# Mutating a nanobody against a helical site on a DUF4298 protein

The target, a DUF4298 domain-containing protein from Alcaligenaceae, presents a largely helical site where aromatic rings and glycines lie among acidic and basic side chains. A binder has to cover the nonpolar patches while finding partners for the charges it takes out of water. Here the binder is a 125-residue nanobody.

Target sequence: MDDRIKNIQKHEATLDKGQELVERLGALLAEWERYHPDFKALMTYYGSEQWHEDVQACDEGAFSDIQRGVLSEDGVFDLYGEQRGLNLKMIRTAVDYLEG

Starting nanobody: QVQLVESGGGSVQAGGSLRLSCVASGDISSFYAMGWFRQAPGKEREGVAALLVEDGFTYYADSVKGRFTVSLDNAKNTVYLQMNSLKPEDTALYYCAALEDFGPYLSRAGTYDYWGQGTQVTVSA

This is the structural model for those sequences.
């Protein structure tokens, strides 16, 4: 009897965790999808003629009173690589789940 | 076991050029990212240049942009760093690094799995 109750409680906890994870992931995916047009706009700006002019102006002292991390390459490179990698991971995870 | 072997370091005068090479023992096309890092005495290791292997998207540190070029030769299993218009501030031990699978902060050293032994670059005034 005690072993059956513990087993039921273990599986109930697993169910509850799964429901929570799916809900949070779904909400984050929806938010990320809404973000995508802004990312595309960022990538159009990055490396453009306007971006290069803004970088040069920044090097000459402009924009000192605002955050301007977008005028350095590391932030955009990191975000691009992380987004690409995470999407590849989601494809791999989905394949593993559906085939398993 | 992946091994990375750098070459091409040396001493040059300011304004000179060097080309660093990094030859990988494994298939370079299997890595997610590769890059060059450097460490001057008493300083933290910092990113210099990196690329995503599959699509060639690149990163250059602000201090080297316009002077350095990172490139990949899949046939020779080699990543290069062409360093032009060298300055004394570029003096450092330069490392090649590779990441097998994706990770966060690809511009930062902590993300990379494999490292070469480093090659010294010394730039005199």
């Amino acid at each position: 009897m005690d072993d059956r109750i513990k087993n039921i409680q273990k599986h109930e906890a697993t169910l509850d965790k799964g429901q929570e994870l799916v809900e949070r992931l779904g909400a984050l995916l929806a938010e990320w999808e809404r973000y995508h047009p802004d990312f595309k706009a960022l990538m159009t700006y990055y490396g453009s003629e306007q971006w290069h002019e803004d970088v040069q102006a920044c090097d000459e002292g402009a924009f000192s009173d605002i955050q301007r991390g977008v005028l350095s390459e590391d932030g955009v490179f990191d975000l691009y690589g992380e987004q690409r990698g995470l999407n590849l991971k989601m494809i791999r995870t989905a394949v593993d789940y559906l085939e398993g | 076991q992946v091994q990375l072997v750098e070459s091409g370091g040396g001493s040059v005068q300011a304004g000179g050029s060097l080309r660093l090479s990094c030859v990988a023992s494994g298939d370079i096309s299997s890595f997610y990212a590769m890059g060059w890092f450097r460490q001057a005495p008493g300083k933290e290791r910092e990113g210099v240049a990196a690329l995503l292997v599959e699509d060639g998207f690149t990163y250059y540190a602000d201090s080297v942009k316009g002077r350095f070029t990172v490139s990949l030769d899949n046939a020779k299993n080699t990543v290069y760093l062409q360093m032009n218009s060298l300055k004394p501030e570029d003096t450092a031990l330069y490392y090649c690094a590779a990441l097998e699978d994706f990770g966060p902060y690809l511009s930062r050293a902590g993300t990379y799995d494999y490292w070469g032994q480093g090659t010294q670059v010394t730039v005199s005034a």

Every structure and binding outcome here is predicted by computation, and none is measured. Numbering runs sequentially along each chain and follows no antibody scheme. All mutations are in the nanobody, and each candidate is built from and compared with the incumbent, the best design up to that point.

## 1. Leucine 52 to methionine

With methionine at 52, predicted binding appears greatly diminished. Leu52, in CDR2, rests against the target's Phe77 and Tyr80. The candidate cannot be placed reliably, so its contacts are unknown, but a longer, more flexible chain may fit those rings less well than branched leucine.

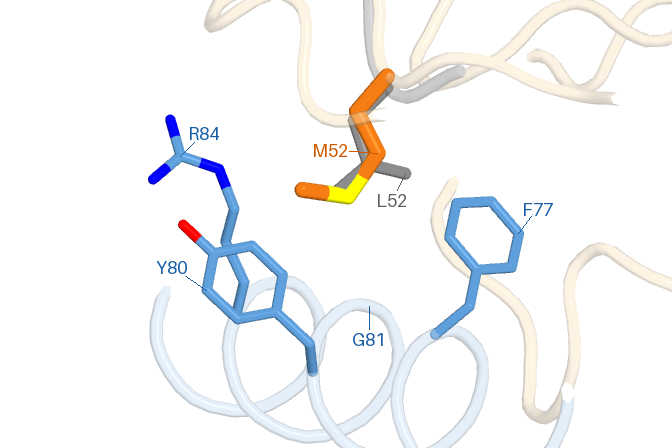
Leucine 52 to methionine, overlaid on the earlier pose near Phe77 and Tyr80, with the old side chain gray, the new one orange and target residues blue. Here and below, any dashes link polar atoms that lie close in one sampled model; some don't hold up in repeat predictions, and the text doesn't count them.

## 2. Glutamate 54 to leucine, tyrosine 105 to phenylalanine

These mutations probably leave the nanobody binding much less tightly, as modelled. Glu54, in CDR2, forms a salt bridge with the target's Arg84, which leucine cannot do. Tyr105, in CDR3, touches target Asp78 and hydrogen-bonds to Glu82 through its backbone. The lost charge is a plausible cause, but no dependable pose emerges and the two effects cannot be separated.

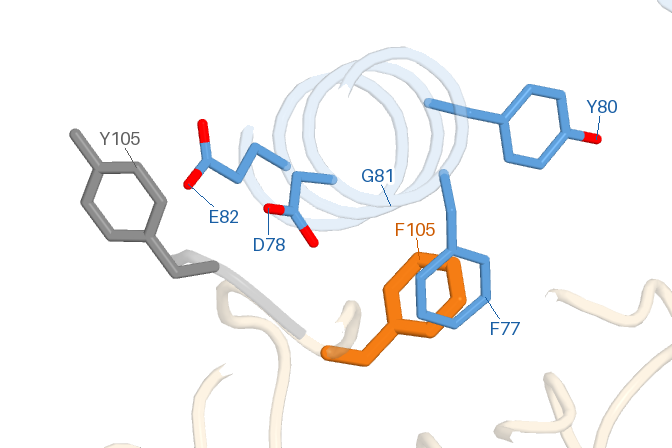
Tyrosine 105 to phenylalanine, overlaid on the earlier pose near target Asp78 and Glu82.

## 3. Glutamate 54 to glutamine, aspartate 55 to leucine

Within the nanobody, this pair sharply decreases predicted affinity. Both CDR2 acids pair with the target's Arg84, and Asp55 also hydrogen-bonds to its Tyr80. The candidate has no trustworthy pose, though neutralizing both positions presumably leaves the arginine without a countercharge.

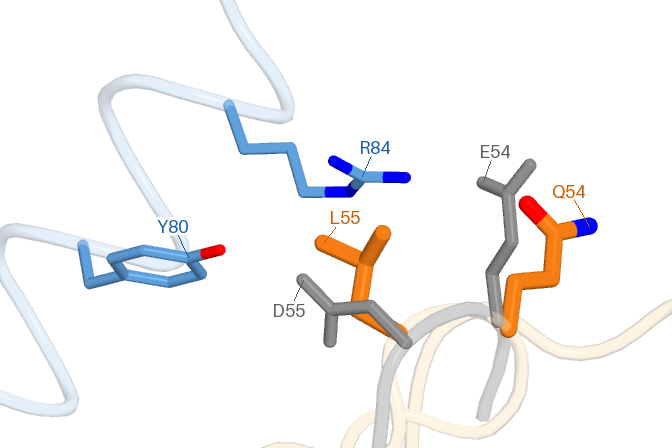
Glutamate 54 to glutamine and aspartate 55 to leucine, overlaid on the earlier pose near target Tyr80 and Arg84.

## 4. Tyrosine 32 to phenylalanine, glutamate 54 to aspartate

Applied to the incumbent, these mutations are predicted to favor binding. Tyr32, in CDR1, hydrogen-bonds to the backbone of target Gly81 and Gly85 and touches the latter. Phe32 gives up the bonds and lies against both glycines, whose lack of side chains lets a ring approach the helix. Asp54 keeps the salt bridge to target Arg84 and now also packs against it. Either mutation could supply the gain, and both carry forward.

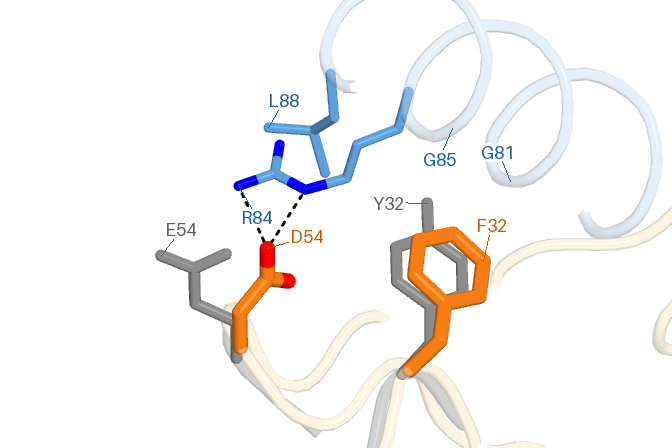
Tyrosine 32 to phenylalanine and glutamate 54 to aspartate, with target Gly81, Arg84 and Gly85.

## 5. Tyrosine 105 to glycine

With glycine at 105, modelled binding appears enhanced. In the incumbent, Tyr105's only steady contact is its backbone hydrogen bond to target Glu82. Glycine preserves that bond, and the neighboring Leu106 gains contact with Glu82, suggesting that CDR3 settles closer without the ring. This candidate becomes the incumbent.

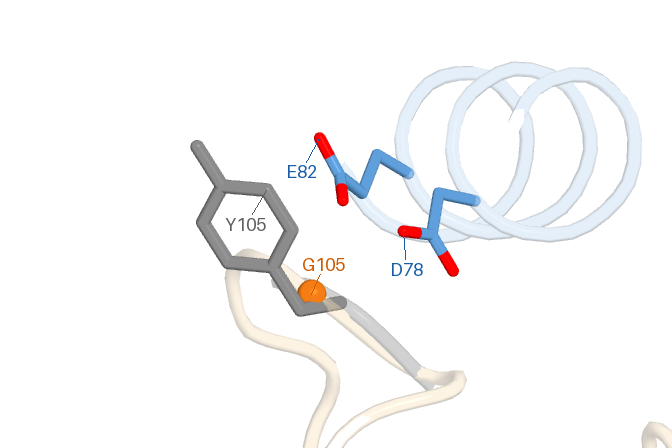
Tyrosine 105 to glycine, beside target Asp78 and Glu82.

## 6. Tyrosine 59 to tryptophan

Tryptophan at 59 is expected to leave the nanobody binding far less tightly. Tyr59, in CDR2, sits against the target's Glu73, Asp74 and Phe77. The larger indole may not fit there, although the predicted complex is too uncertain to show a clash.

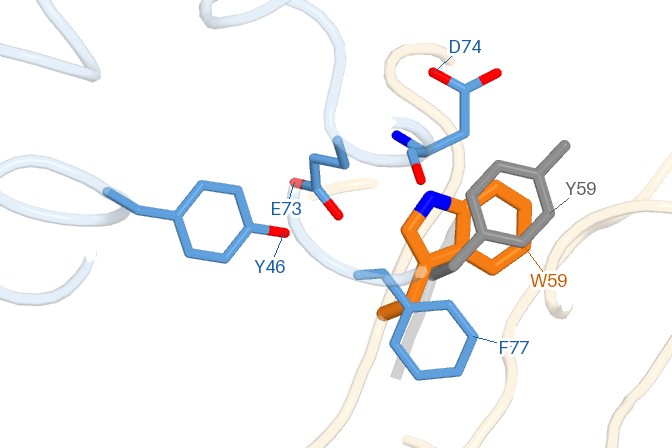
Tyrosine 59 to tryptophan, with target Glu73, Asp74 and Phe77.

## 7. Phenylalanine 102 to valine

This CDR3 mutation increases the computed affinity. Phe102 reaches the target's Gly85, Leu86 and Lys89, whereas Val102 keeps Gly85 and trades the others for Glu82. A compact side chain may seat the loop better against the helix, though the contacts alone do not establish why. Val102 joins the incumbent.

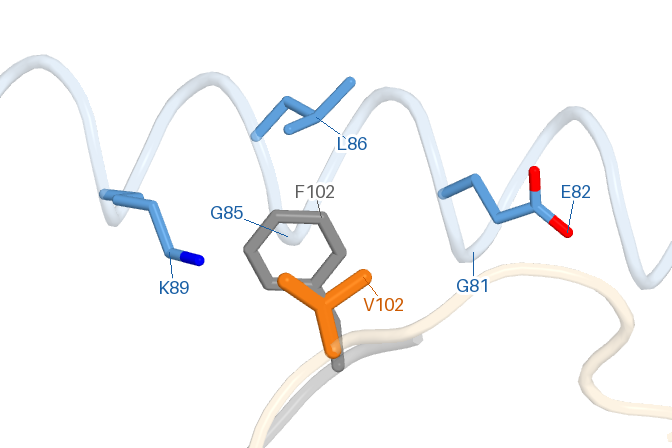
Phenylalanine 102 to valine, with target Glu82, Gly85, Leu86 and Lys89.

## 8. Phenylalanine 57 to valine, threonine 58 to tyrosine

Applied to the incumbent, this CDR2 pair strongly disfavors predicted binding. Phe57 nestles among the target's Met43, Tyr46, Phe77 and Tyr80, while Thr58 only grazes its Glu73 and Phe77. Valine probably underfills that hydrophobic patch, but with no reliable pose and two mutations, the new tyrosine may share the blame.

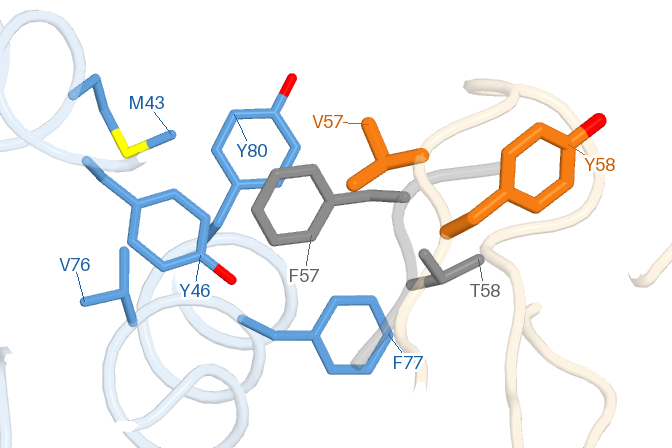
Phenylalanine 57 to valine and threonine 58 to tyrosine, with target Met43, Tyr46, Phe77 and Tyr80.

## 9. Aspartate 101 to glycine

In the presence of glycine 101, predicted binding appears much reduced. Asp101, in CDR3, forms a salt bridge with target Arg92, whereas glycine makes no lasting contact. Nanobody Val102 and Leu106 also lose target Glu82. New contacts, from Phe32 to target Leu88 and from Pro104 to Glu82, do not compensate. The salt bridge may help hold the loop in position.

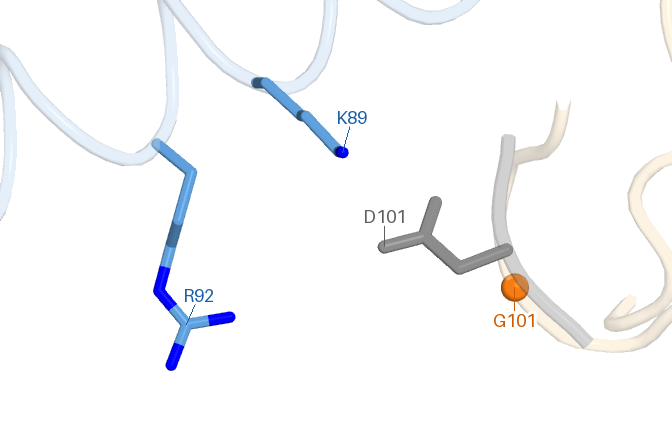
Aspartate 101 to glycine, near target Lys89 and Arg92.

## 10. Aspartate 55 to glutamine, leucine 106 to asparagine

Together these probably leave binding much weaker, according to the prediction. Gln55 retains the hydrogen bond to target Tyr80 and touches Arg84, but forms no salt bridge. In CDR3, Asn106 keeps Leu106's contact with target Phe77 and its backbone bond to Asp78. It adds a hydrogen bond to the Phe77 backbone but loses Gly81 and Glu82. Lost charge, lost nonpolar coverage or both could be responsible.

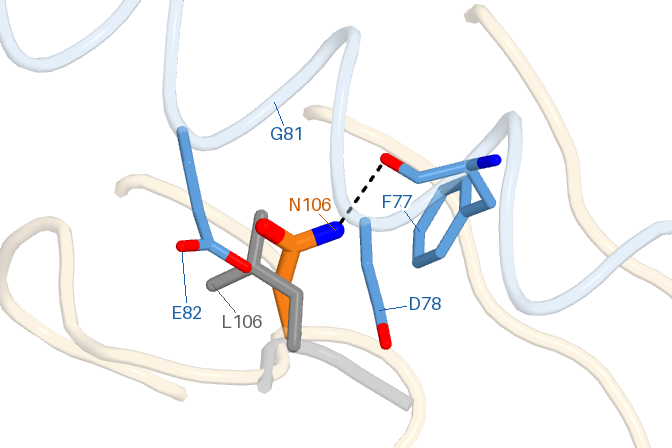
Leucine 106 to asparagine, with target Phe77, Asp78, Gly81 and Glu82.

## 11. Serine 107 to threonine

Within CDR3, this mutation decreases predicted affinity. Ser107 touches target Asp74 and hydrogen-bonds to Asp78 through both side chain and backbone. Thr107 loses all of this and leans on target Phe77. In the nanobody framework, Asp62 loses its hydrogen bond to target Ser72, and Lys65 its contact with Trp51. The added methyl may keep the hydroxyl from its bonding position.

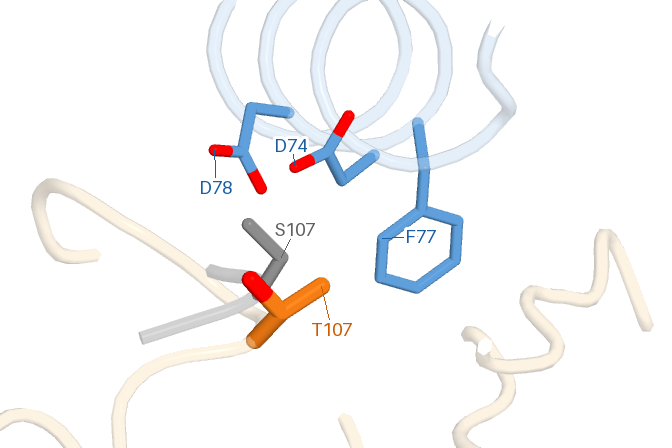
Serine 107 to threonine, with target Asp74, Phe77 and Asp78.

## 12. Leucine 106 to glycine

In the model, this mutation heavily disfavors binding. The backbone bond to target Asp78 survives, but the packing against Phe77, Gly81 and Glu82 disappears, and nanobody Val102 also loses Glu82. With position 106 changed alone, the result points to the leucine side chain as a major support.

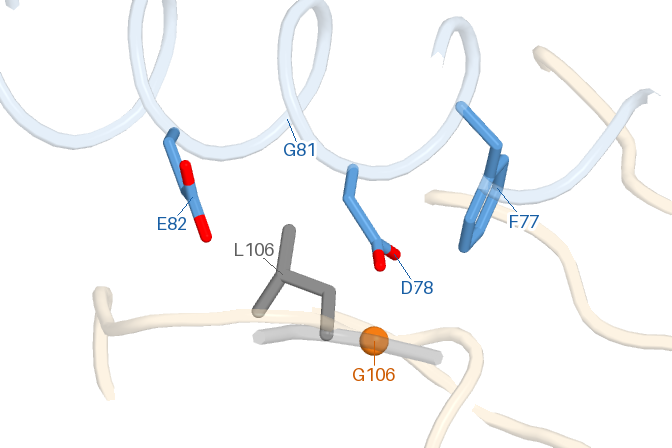
Leucine 106 to glycine, with target Phe77, Asp78, Gly81 and Glu82.

## 13. Tyrosine 59 to histidine

With histidine at 59, computed binding appears greatly diminished. His59 keeps tyrosine's contacts with target Glu73, Asp74 and Phe77, and even adds a hydrogen bond to Asp74. Elsewhere, however, nanobody Asp62, Lys65 and Asp101 lose their links to target Ser72, Trp51 and Arg92, respectively. Since larger and smaller rings both fare badly, tyrosine's shape may help set the binding angle.

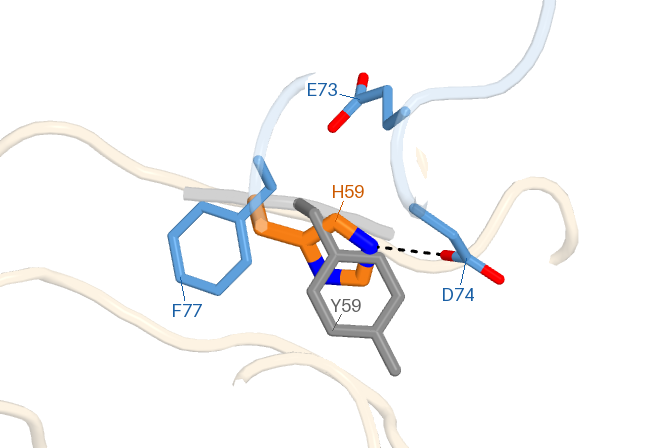
Tyrosine 59 to histidine, with target Glu73, Asp74 and Phe77.

## 14. Glycine 103 to asparagine, leucine 106 to tryptophan

This CDR3 pair likely leaves the nanobody far less tightly bound in the model. Gly103 only brushes target Glu82, while Leu106 covers Phe77, Gly81 and Glu82. No credible pose results. Tryptophan could crowd the helix, or asparagine could alter the loop's turn.

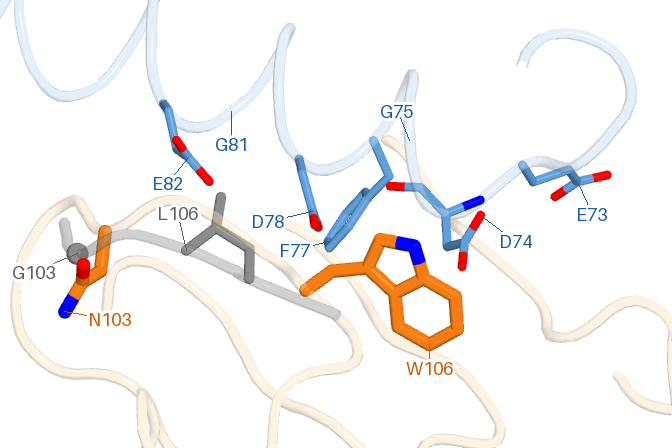
Glycine 103 to asparagine and leucine 106 to tryptophan, overlaid on the earlier pose near target Phe77, Asp78, Gly81 and Glu82.

## 15. Phenylalanine 32 to alanine, phenylalanine 57 to leucine

These mutations substantially lower the expected affinity. They remove the ring covering target Gly81 and Gly85 and the ring amid Met43, Tyr46, Phe77 and Tyr80. Smaller aliphatic groups presumably cover less surface, but the pose is unresolved and neither loss is isolated.

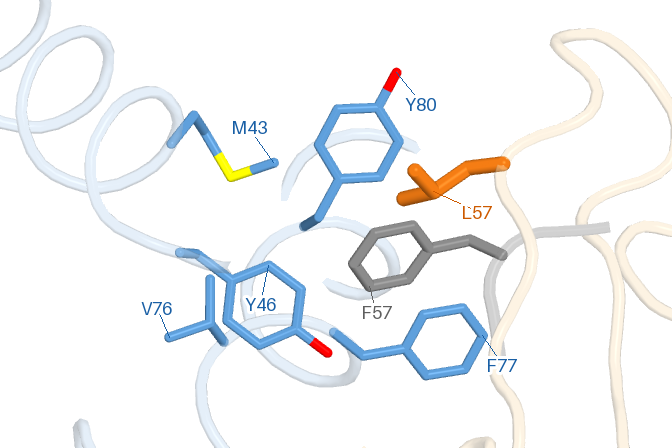
Phenylalanine 57 to leucine, with target Met43, Tyr46, Phe77 and Tyr80.

## 16. Glycine 105 to leucine

Applied to the incumbent, leucine at 105 is predicted to disfavor binding strongly. Gly105 contributes a backbone hydrogen bond to target Glu82, and the candidate yields no convincing pose. Bulk may hinder the loop's close approach. Tyrosine does allow a bound pose in earlier designs, so side-chain shape probably matters too.

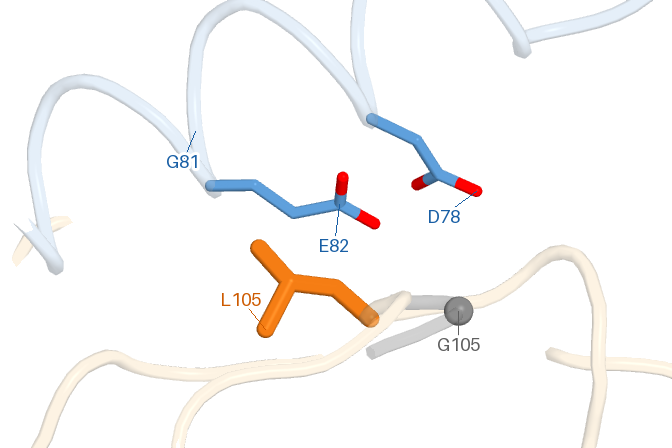
Glycine 105 to leucine, near target Asp78, Gly81 and Glu82.

## 17. Aspartate 55 to serine, threonine 58 to glutamine

With this pair present, modelled binding appears much weaker. Ser55 only skims target Tyr80 and Arg84, losing aspartate's hydrogen bond and salt bridge. Gln58, like threonine, stays at the fringe of target Glu73 and Phe77. The contacts implicate position 55, although it is not tested alone.

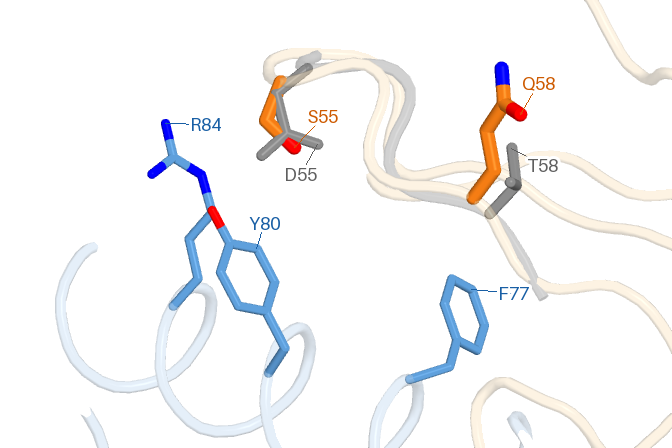
Aspartate 55 to serine and threonine 58 to glutamine, with target Phe77, Tyr80 and Arg84.

## 18. Serine 107 to alanine

Alanine at 107 probably leaves the nanobody binding less tightly, as computed. It makes only glancing contact with target Asp74, Phe77 and Asp78, and serine's hydrogen bonds to Asp78 are gone. Taken with the threonine result, this suggests the position needs both a hydroxyl and a small size.

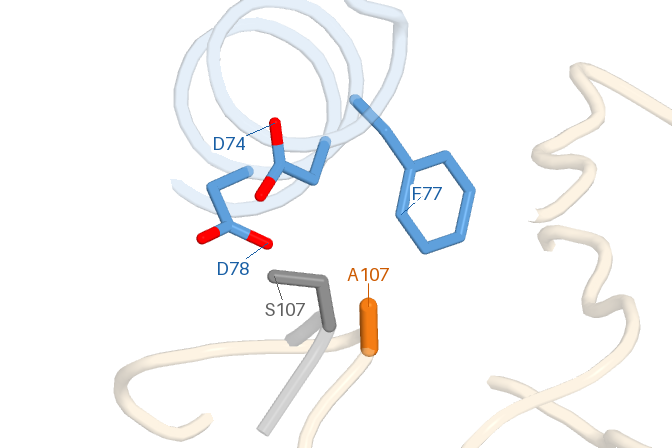
Serine 107 to alanine, with target Asp74, Phe77 and Asp78.

## 19. Glycine 105 to proline

This mutation greatly decreases predicted affinity. The nanobody adopts a different pose, with Pro105 against target Phe77 and the backbone bond to Glu82 gone. Proline has no amide hydrogen to donate and restricts the backbone, either of which could disrupt this part of CDR3.

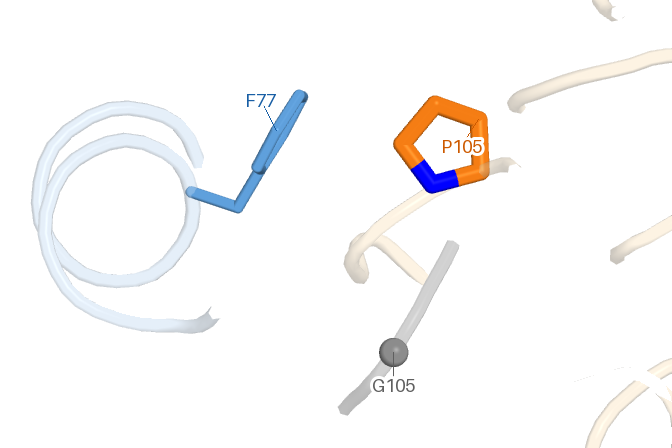
Glycine 105 to proline near target Phe77, with the old nanobody overlaid on the new pose.

## The resulting design

The best design overall is candidate 7, which carries tyrosine 32 to phenylalanine, glutamate 54 to aspartate, phenylalanine 102 to valine and tyrosine 105 to glycine. It is predicted to bind far better than the starting nanobody, with moderate confidence in the modelled interface.

Final sequence: QVQLVESGGGSVQAGGSLRLSCVASGDISSFFAMGWFRQAPGKEREGVAALLVDDGFTYYADSVKGRFTVSLDNAKNTVYLQMNSLKPEDTALYYCAALEDVGPGLSRAGTYDYWGQGTQVTVSA

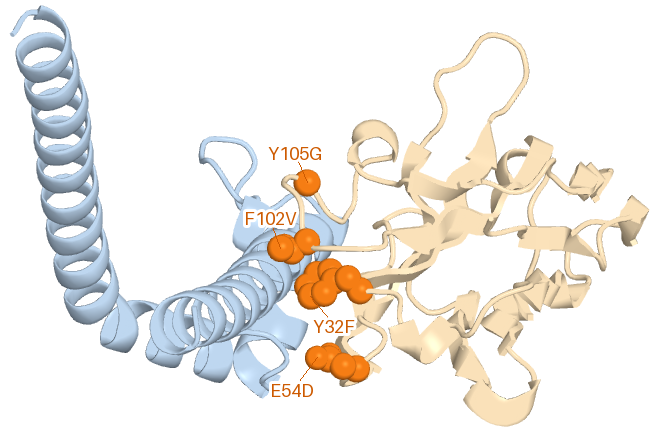
The whole final complex, with the target pale blue, the nanobody pale orange and side chains that differ from the start as orange spheres.

## What this target wants from a binder

The predictions favor closely fitted nonpolar side chains around the target's Phe77, Tyr80 and exposed glycines. In the nanobody, Leu52, Tyr59 and Leu106 have the clearest support, since single replacements at each fare much worse. Phe57 in the hydrophobic patch and Phe32 over the glycines also look useful, on the evidence of paired mutations only.

Around this core, they favor acids facing the target's arginines: Asp101 for Arg92 and, less directly tested, Asp54 and Asp55 for Arg84. Ser107 supplies a small hydroxyl for target Asp78, while compact Val102 and Gly105 suit the stretch by Glu82. Framework Tyr60, Asp62 and Lys65 contact the target's Ser72 and Glu73 region, but remain untested.

The models argue against neutralizing those acids, resizing the core side chains, or placing leucine or proline at 105. A new hydrogen bond is not enough to recommend a mutation when packing or salt bridges are lost with it.